Edits to a nanobody against a putative ribosomal RNA methyltransferase

The target was putative ribosomal RNA large subunit methyltransferase H from Methanoregula boonei, or possibly one domain of it: MQVRIIAVGKIKERFLSEGIAEYTKRLSPYLKLSIVEIPEEHRGTRAPAGQEELAKEKEGGRILAAIPERAYVVALDLRGTEISSIELAARMHDWQLAGTNTIAFVIGGDLGLSDAVINRAAFRLSLSPLTFTHPMARLILVEQLYRACRINSGEPYHK

The starting nanobody, numbered sequentially along its chain, was: QVQLQESGGGLVQAGGSLRLSCAASGRTDSIVMMGWFRQAPGKEREFVATINWDSGRTYYTDSVKGRFTISRDNAKNTVYLQMNSLKPDDTAVYYCAAYAAIPTTPTNGKIEDYWGQGTQVTVSS

Here is the predicted structure of the unmutated complex.
């Protein structure tokens, strides 16, 4: 199984990048993980409301370009469906059984996701009603992917 | 490192058709998607359509669905926008965009985007 994480923005803090790298390494026996960073669109501090929509659209184009063609797309969205770690593991297993070879997880920037990206998504996932920064959301996602792999393999990690 | 040249703009009556072309040159082997944006007078630039380079999968903004068709010729590194049933509201400068997937490490990458200078489309009533 191949997984791509498509995430808007850069990781500025070393502890976050090192944490993501650690779980990426732990995931290597279970899946092929790649991470594609999407540049944030710059906005002027006094920008009209329309400039936020343009920035979202430009980020959306870059996100669409990063999605593998036959990927099952999971968009991280606060208005999406909240699920447990056991449910995430079960869904990943079911996606494999349905013939899905590639899953793309999309993490938007501060403006959220464009309509084009949302329309491409097959599932909208909410990690929490709490708001996380995009670097923290990326770390949480790689940890939850590792947890799901341990659950599906019957290996100790999830209690 | 990717250069884009648009052509095919012009003046057309409402209900008419135009076909835009955008040829990519330079380091084109990393292009994964191309598309079109437009900017009407006094408005922000907005998304129109994109096409995935390998698969041909397309995405359109709602206002052009059913009227505009994006296509590509991989051999010529060229994307096209067939615009039918044109309306005065379609009057804008149309910009071509290309998106390249660039490896940054063995496991990571980024998307770079490149833009043309634009071609004017004017639809008269």
């Amino acid at each position: 199984m191949q997984v791509r994480i498509i995430a808007v923005g850069k990781i500025k803090e070393r502890f976050l990048s090192e944490g993501i790298a650690e779980y990426t390494k732990r995931l290597s026996p279970y899946l092929k993980l790649s991470i594609v960073e999407i540049p944030e669109e710059h906005r002027g501090t006094r920008a009209p409301a329309g400039q936020e929509e343009l920035a979202k659209e430009k980020e959306g184009g870059r996100i669409l370009a990063a999605i593998p063609e036959r990927a099952y797309v999971v968009a991280l969205d606060l208005r999406g469906t909240e699920i447990s770690s056991i449910e995430l593991a079960a869904r990943m297993h079911d996606w494999q059984l349905a013939g899905t070879n590639t899953i793309a997880f999309v993490i938007g920037g501060d403006l959220g996701l464009s309509d084009a990206v949302i329309n491409r998504a097959a599932f909208r996932l909410s990690l929490s009603p709490l708001t996380f920064t995009h670097p923290m959301a990326r770390l949480i996602l790689v940890e939850q992917l590792y947890r799901a792999c341990r659950i599906n393999s019957g290996e100790p990690y999830h209690k | 490192q990717v250069q884009l040249q648009e052509s095919g703009g012009g003046l057309v009556q409402a209900g008419g058709s135009l076909r835009l072309s955008c040829a990519a040159s330079g380091r084109t082997d990393s292009i994964v998607m191309m598309g079109w944006f437009r900017q009407a007078p006094g408005k922000e630039r907005e998304f129109v359509a994109t096409i995935n380079w390998d698969s041909g999968r397309t995405y359109y903004t709602d206002s052009v669905k059913g009227r505009f068709t994006i296509s590509r010729d991989n051999a010529k590194n060229t994307v096209y926008l067939q615009m039918n049933s044109l309306k005065p509201d379609d009057t804008a400068v149309y910009y071509c965009a290309a998106y390249a997937a660039i490896p940054t490490t063995p496991t990571n990458g980024k998307i770079e985007d490149y833009w043309g200078q634009g071609t004017q489309v004017t639809v008269s009533s």

Every structure and outcome below was predicted by computation, and none was measured.

The first mutant, I111→G + D113→W, was strongly disfavored by the calculation. In the starting binder's CDR3, I111 had rested against target V36, I38, R62, A65 and A66, while D113 formed a salt bridge with target R62. The mutant could not be placed reliably. Losing either the hydrophobic packing or the charge pair could have been responsible, and both edits were dropped.

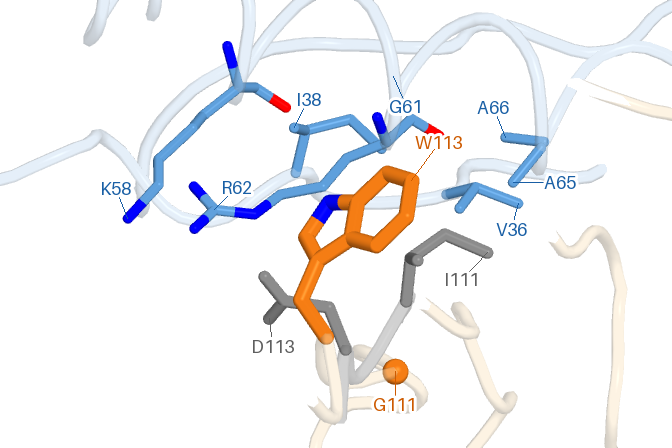
I111→G + D113→W laid onto the earlier pose near target V36, I38, R62, A65 and A66, with old side chains gray, new ones orange and target residues blue. Each close-up shows one of several predicted models, with close polar atoms joined by dashes; the text goes by what most predictions agree on, which may be fewer bonds.

With N52→K in CDR2, the modelled interface improved. Asparagine had only grazed target I67 and E69, whereas lysine hydrogen-bonded to the backbone of target L64, A65 and I67. Its long, positively charged side chain probably suited the carbonyl oxygens exposed at the end of that helix. This became the best design so far.

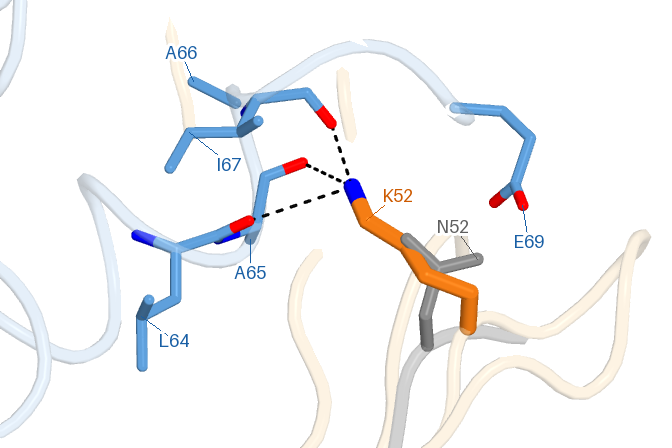
N52→K beside target L64, A65, I67 and E69.

A101→L in CDR3 was favored by the calculation and carried forward. Alanine had made no lasting contact, but leucine reached target V36, plausibly extending the hydrophobic packing over that strand. An unfavorable pairing of binder R45 with target K58 also disappeared.

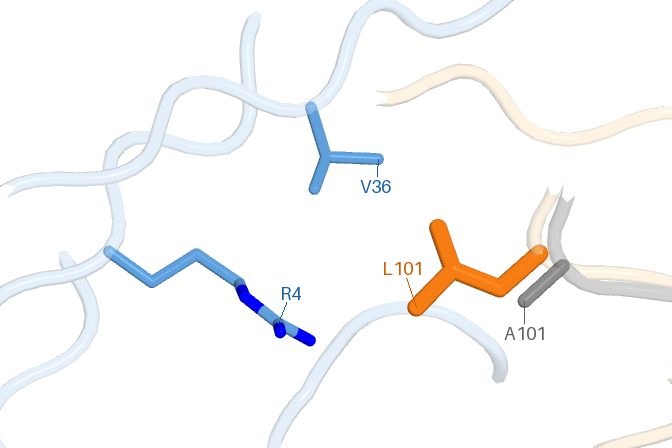
A101→L beside target R4 and V36.

After Y99→G, the modelled interface deteriorated sharply, and the edit was discarded. The CDR3 tyrosine had lain against target G61, R62 and A65, where the small glycine and alanine probably left room for a broad ring. Glycine at this binder position kept none of that contact, and binder K52 lost its bond to target L64.

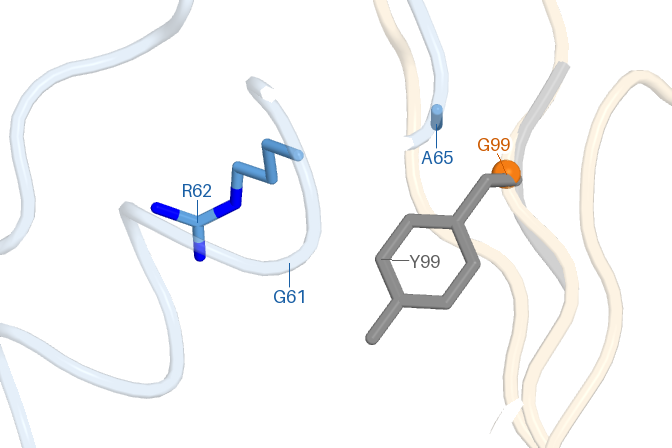
Y99→G beside target G61, R62 and A65.

I111→N was heavily disfavored relative to the best design so far. Isoleucine had nestled among target I38, R62, A65 and A66, with a backbone hydrogen bond to target E37. Asparagine gave no dependable pose, suggesting that a polar amide was a poor match for this largely nonpolar spot between strand and helix.

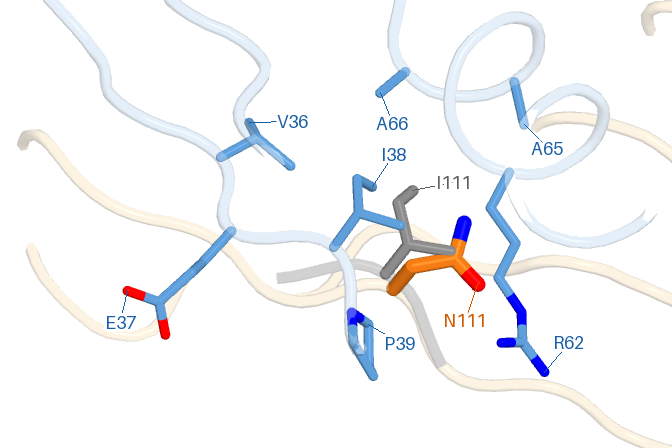
I111→N near target E37, I38, R62, A65 and A66.

The calculation disfavored Y99→L, so tyrosine stayed. Leucine still touched target R62 and A65 but missed G61, and the bond from binder K52 to target L64 was lost. The setback was smaller than with glycine, consistent with leucine replacing part of the ring's surface.

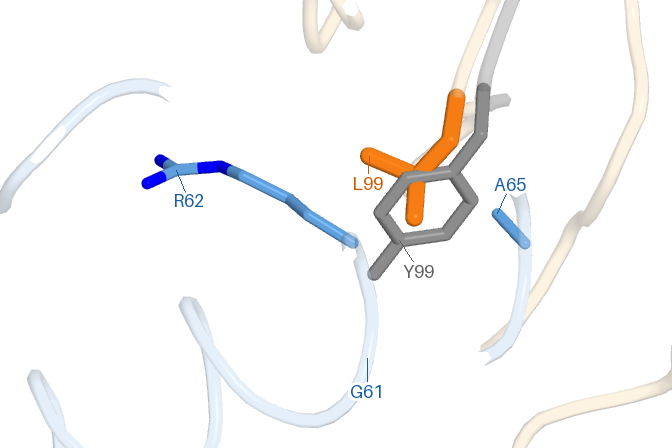
Y99→L beside target G61, R62 and A65.

M33→S in CDR1 left the modelled interface about as good as before and was not adopted. Methionine had covered target G61, L64 and A65, while serine reached only A65. New contacts from binder F37 to target K58 and from binder Y59 to target R120 may have compensated.

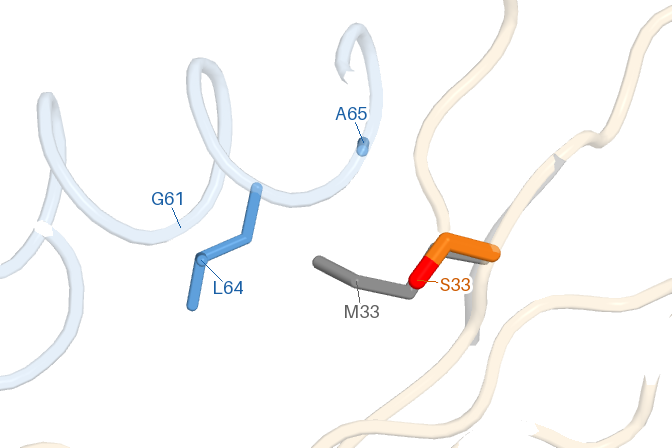
M33→S beside target G61, L64 and A65.

With D54→E + K110→T, the modelled interface improved, and both edits entered the best design so far. Binder D54 had lacked a stable contact, but E54 lay against target E69 and made a backbone hydrogen bond to it despite their shared charge. In CDR3, K110 had leaned on target E37, and T110 hydrogen-bonded to that residue's backbone, although binder I111 lost its own bond there. Either edit could have supplied the gain.

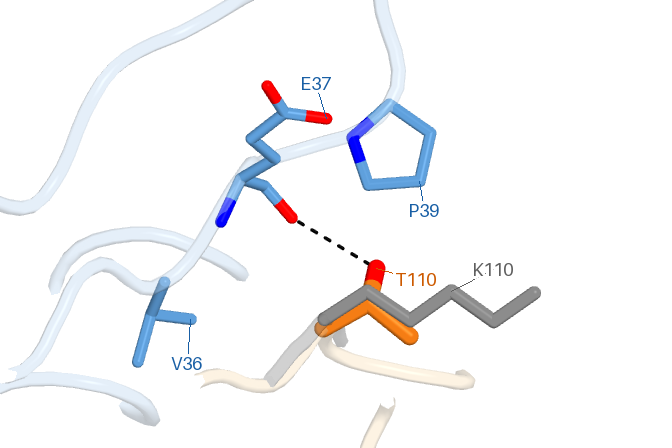
K110→T beside target V36, E37 and P39.

I111→S made the modelled interface deteriorate greatly and was set aside. Serine retained target R62 but gave up I38, A65 and A66, and binder E54 lost its bond and packing with target E69. A small polar group apparently could not fill the space isoleucine had occupied.

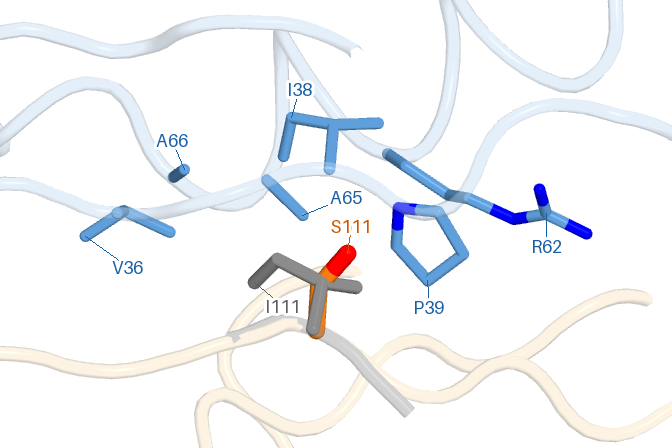
I111→S beside target I38, R62, A65 and A66.

The K52→W mutant was disfavored by the calculation. Tryptophan touched target L64 and bonded to its backbone, but lacked lysine's bonds to target A65 and I67 and its contact with E69. A rigid ring with a neutral NH seemed a poor substitute for the flexible, charged amine, so lysine remained.

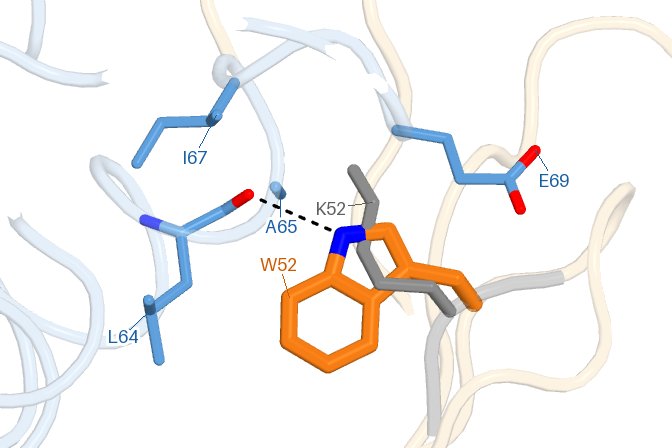
K52→W beside target L64, A65, I67 and E69.

W53→L + T104→I made no appreciable difference, and neither edit was kept. Binder W53 had only brushed target E69, and leucine found no regular partner. Binder position 104 had no persistent contact with either side chain. Both positions appeared peripheral to the interface.

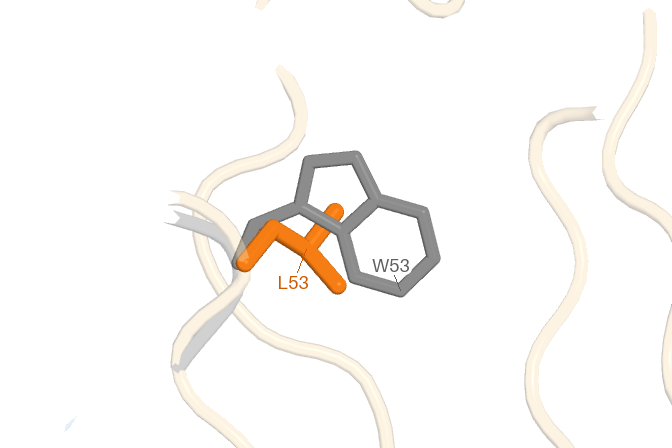
W53→L, with no target residue near enough to be drawn.

The calculation was essentially indifferent to R57→D, which was not retained. The CDR2 arginine had rested against target R120, another positive residue, while aspartate sat near the negative target E69. One like-charge pairing replaced another, which may explain the even result.

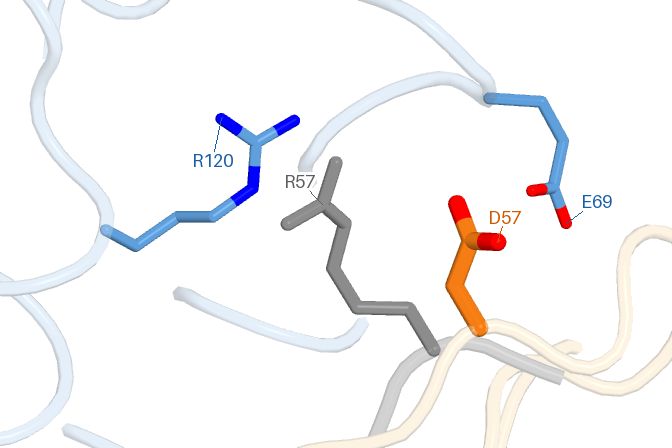
R57→D beside target E69 and R120.

Y59→T + T107→D came out level with the best design so far and was not carried forward. Binder Y59 had contacted target A116, which threonine hardly reached. Binder position 107 skimmed target L33, S34 and I35 both before and after. Neither side chain seemed to contribute much.

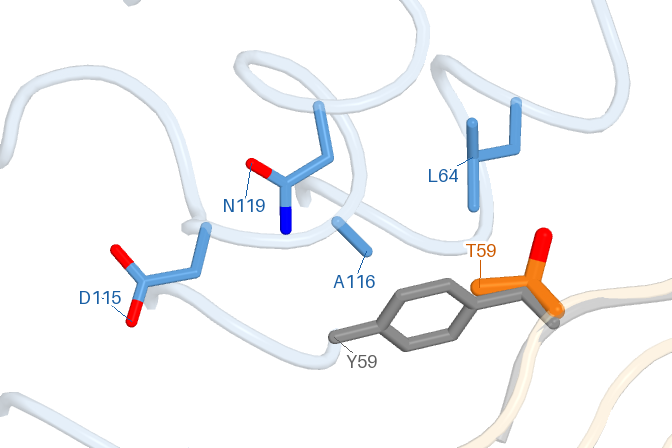
Y59→T near target L64, D115, A116 and N119.

With M33→P, the modelled interface deteriorated severely, so methionine stayed. Proline kept target A65 and lost G61 and L64, but serine had done the same without penalty. Proline's constrained backbone and missing amide hydrogen were therefore likelier causes, perhaps shifting the neighboring loop, since binder E54 also parted from target E69.

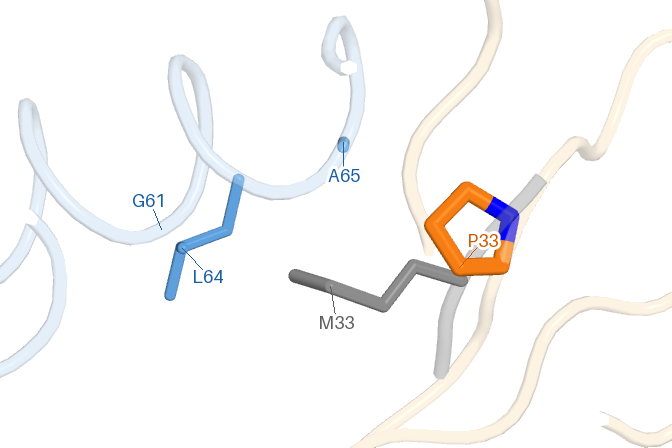
M33→P beside target G61, L64 and A65.

K52→F was disfavored and dropped. Phenylalanine made only glancing contact with target L64, A65, I67 and E69, and binder E54 lost its bond to E69. The ring had no donor to replace lysine's hydrogen bonds, again suggesting that this site rewarded polar bonding over bulk.

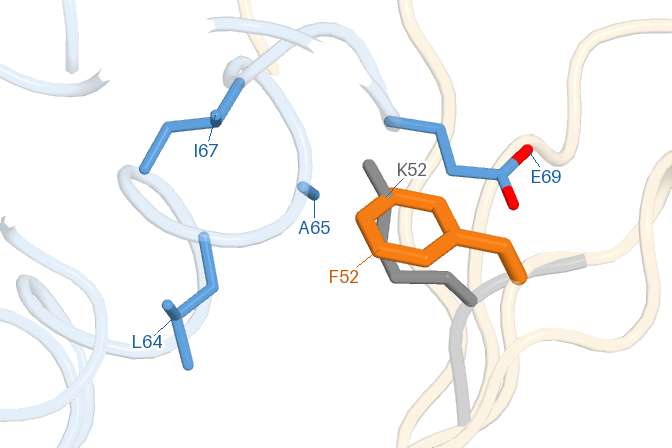
K52→F beside target L64, A65, I67 and E69.

R57→L + I111→L was strongly disfavored by the calculation and discarded. Binder position 57 lost target R120, while L111 held target I38, R62 and A66 but lost A65. Binder K52 and E54 also stopped packing against target E69. Earlier mutants made the altered branching at 111 the likelier cause, but neither leucine was tested alone.

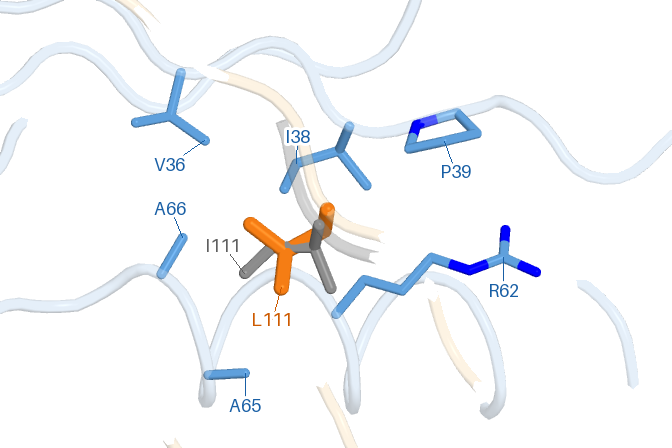
I111→L beside target I38, R62, A65 and A66.

Following Y59→G + L101→D, the modelled interface deteriorated, and neither edit was kept. Glycine gave up the contact with target A116, and aspartate exchanged leucine's packing against target V36 for a faint touch on R4. The earlier gain from L101 pointed toward lost hydrophobic contact, though glycine's flexibility could also have mattered.

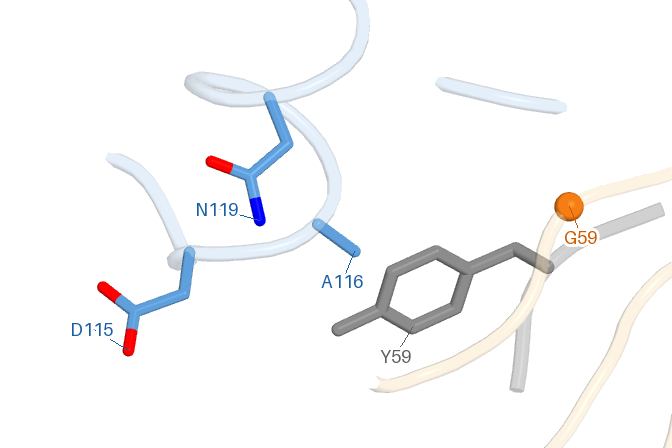
Y59→G near target D115, A116 and N119.

Y59→V was neither favored nor disfavored, leaving the best design so far unchanged. Valine lost tyrosine's contact with target A116 and formed no stable replacement, suggesting that this contact was dispensable.

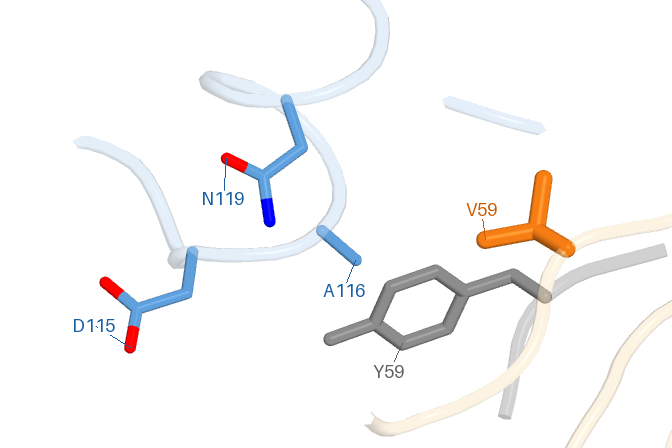
Y59→V near target D115, A116 and N119.

The best design overall carried N52→K + D54→E + A101→L + K110→T, had a confidently predicted interface and was strongly favored over the start: QVQLQESGGGLVQAGGSLRLSCAASGRTDSIVMMGWFRQAPGKEREFVATIKWESGRTYYTDSVKGRFTISRDNAKNTVYLQMNSLKPDDTAVYYCAAYALIPTTPTNGTIEDYWGQGTQVTVSS

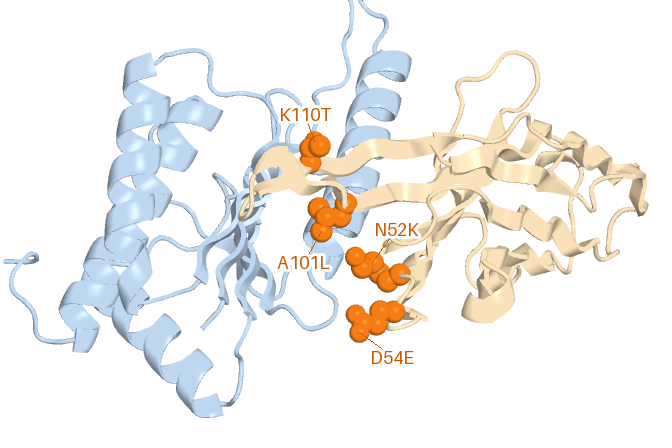
The whole final complex, with the target pale blue, the binder pale orange and side chains that differ from the start as orange spheres.

The predictions favored a binder that covered the target helix around G61 to A66, the adjacent strand at I35 to I38 and the loop at E69. On the binder, they preferred isoleucine at 111 between helix and strand, tyrosine at 99 against the helix, hydrophobic leucine at 101 over the strand, and lysine at 52 donating hydrogen bonds to the helix end. Binder E54 and T110 were favored as a pair. Backbone bonds from binder G109 to the target strand and the salt bridge from binder D113 to target R62 were present at both start and finish, but neither was tested separately.

The calculation tolerated serine at binder position 33 and some substitutions at 53, 57, 59, 104 and 107. It argued against small or polar residues at 111, and possibly even leucine there, along with smaller side chains at 99, aromatic rings at 52, proline at 33 and, less certainly, aspartate at 101.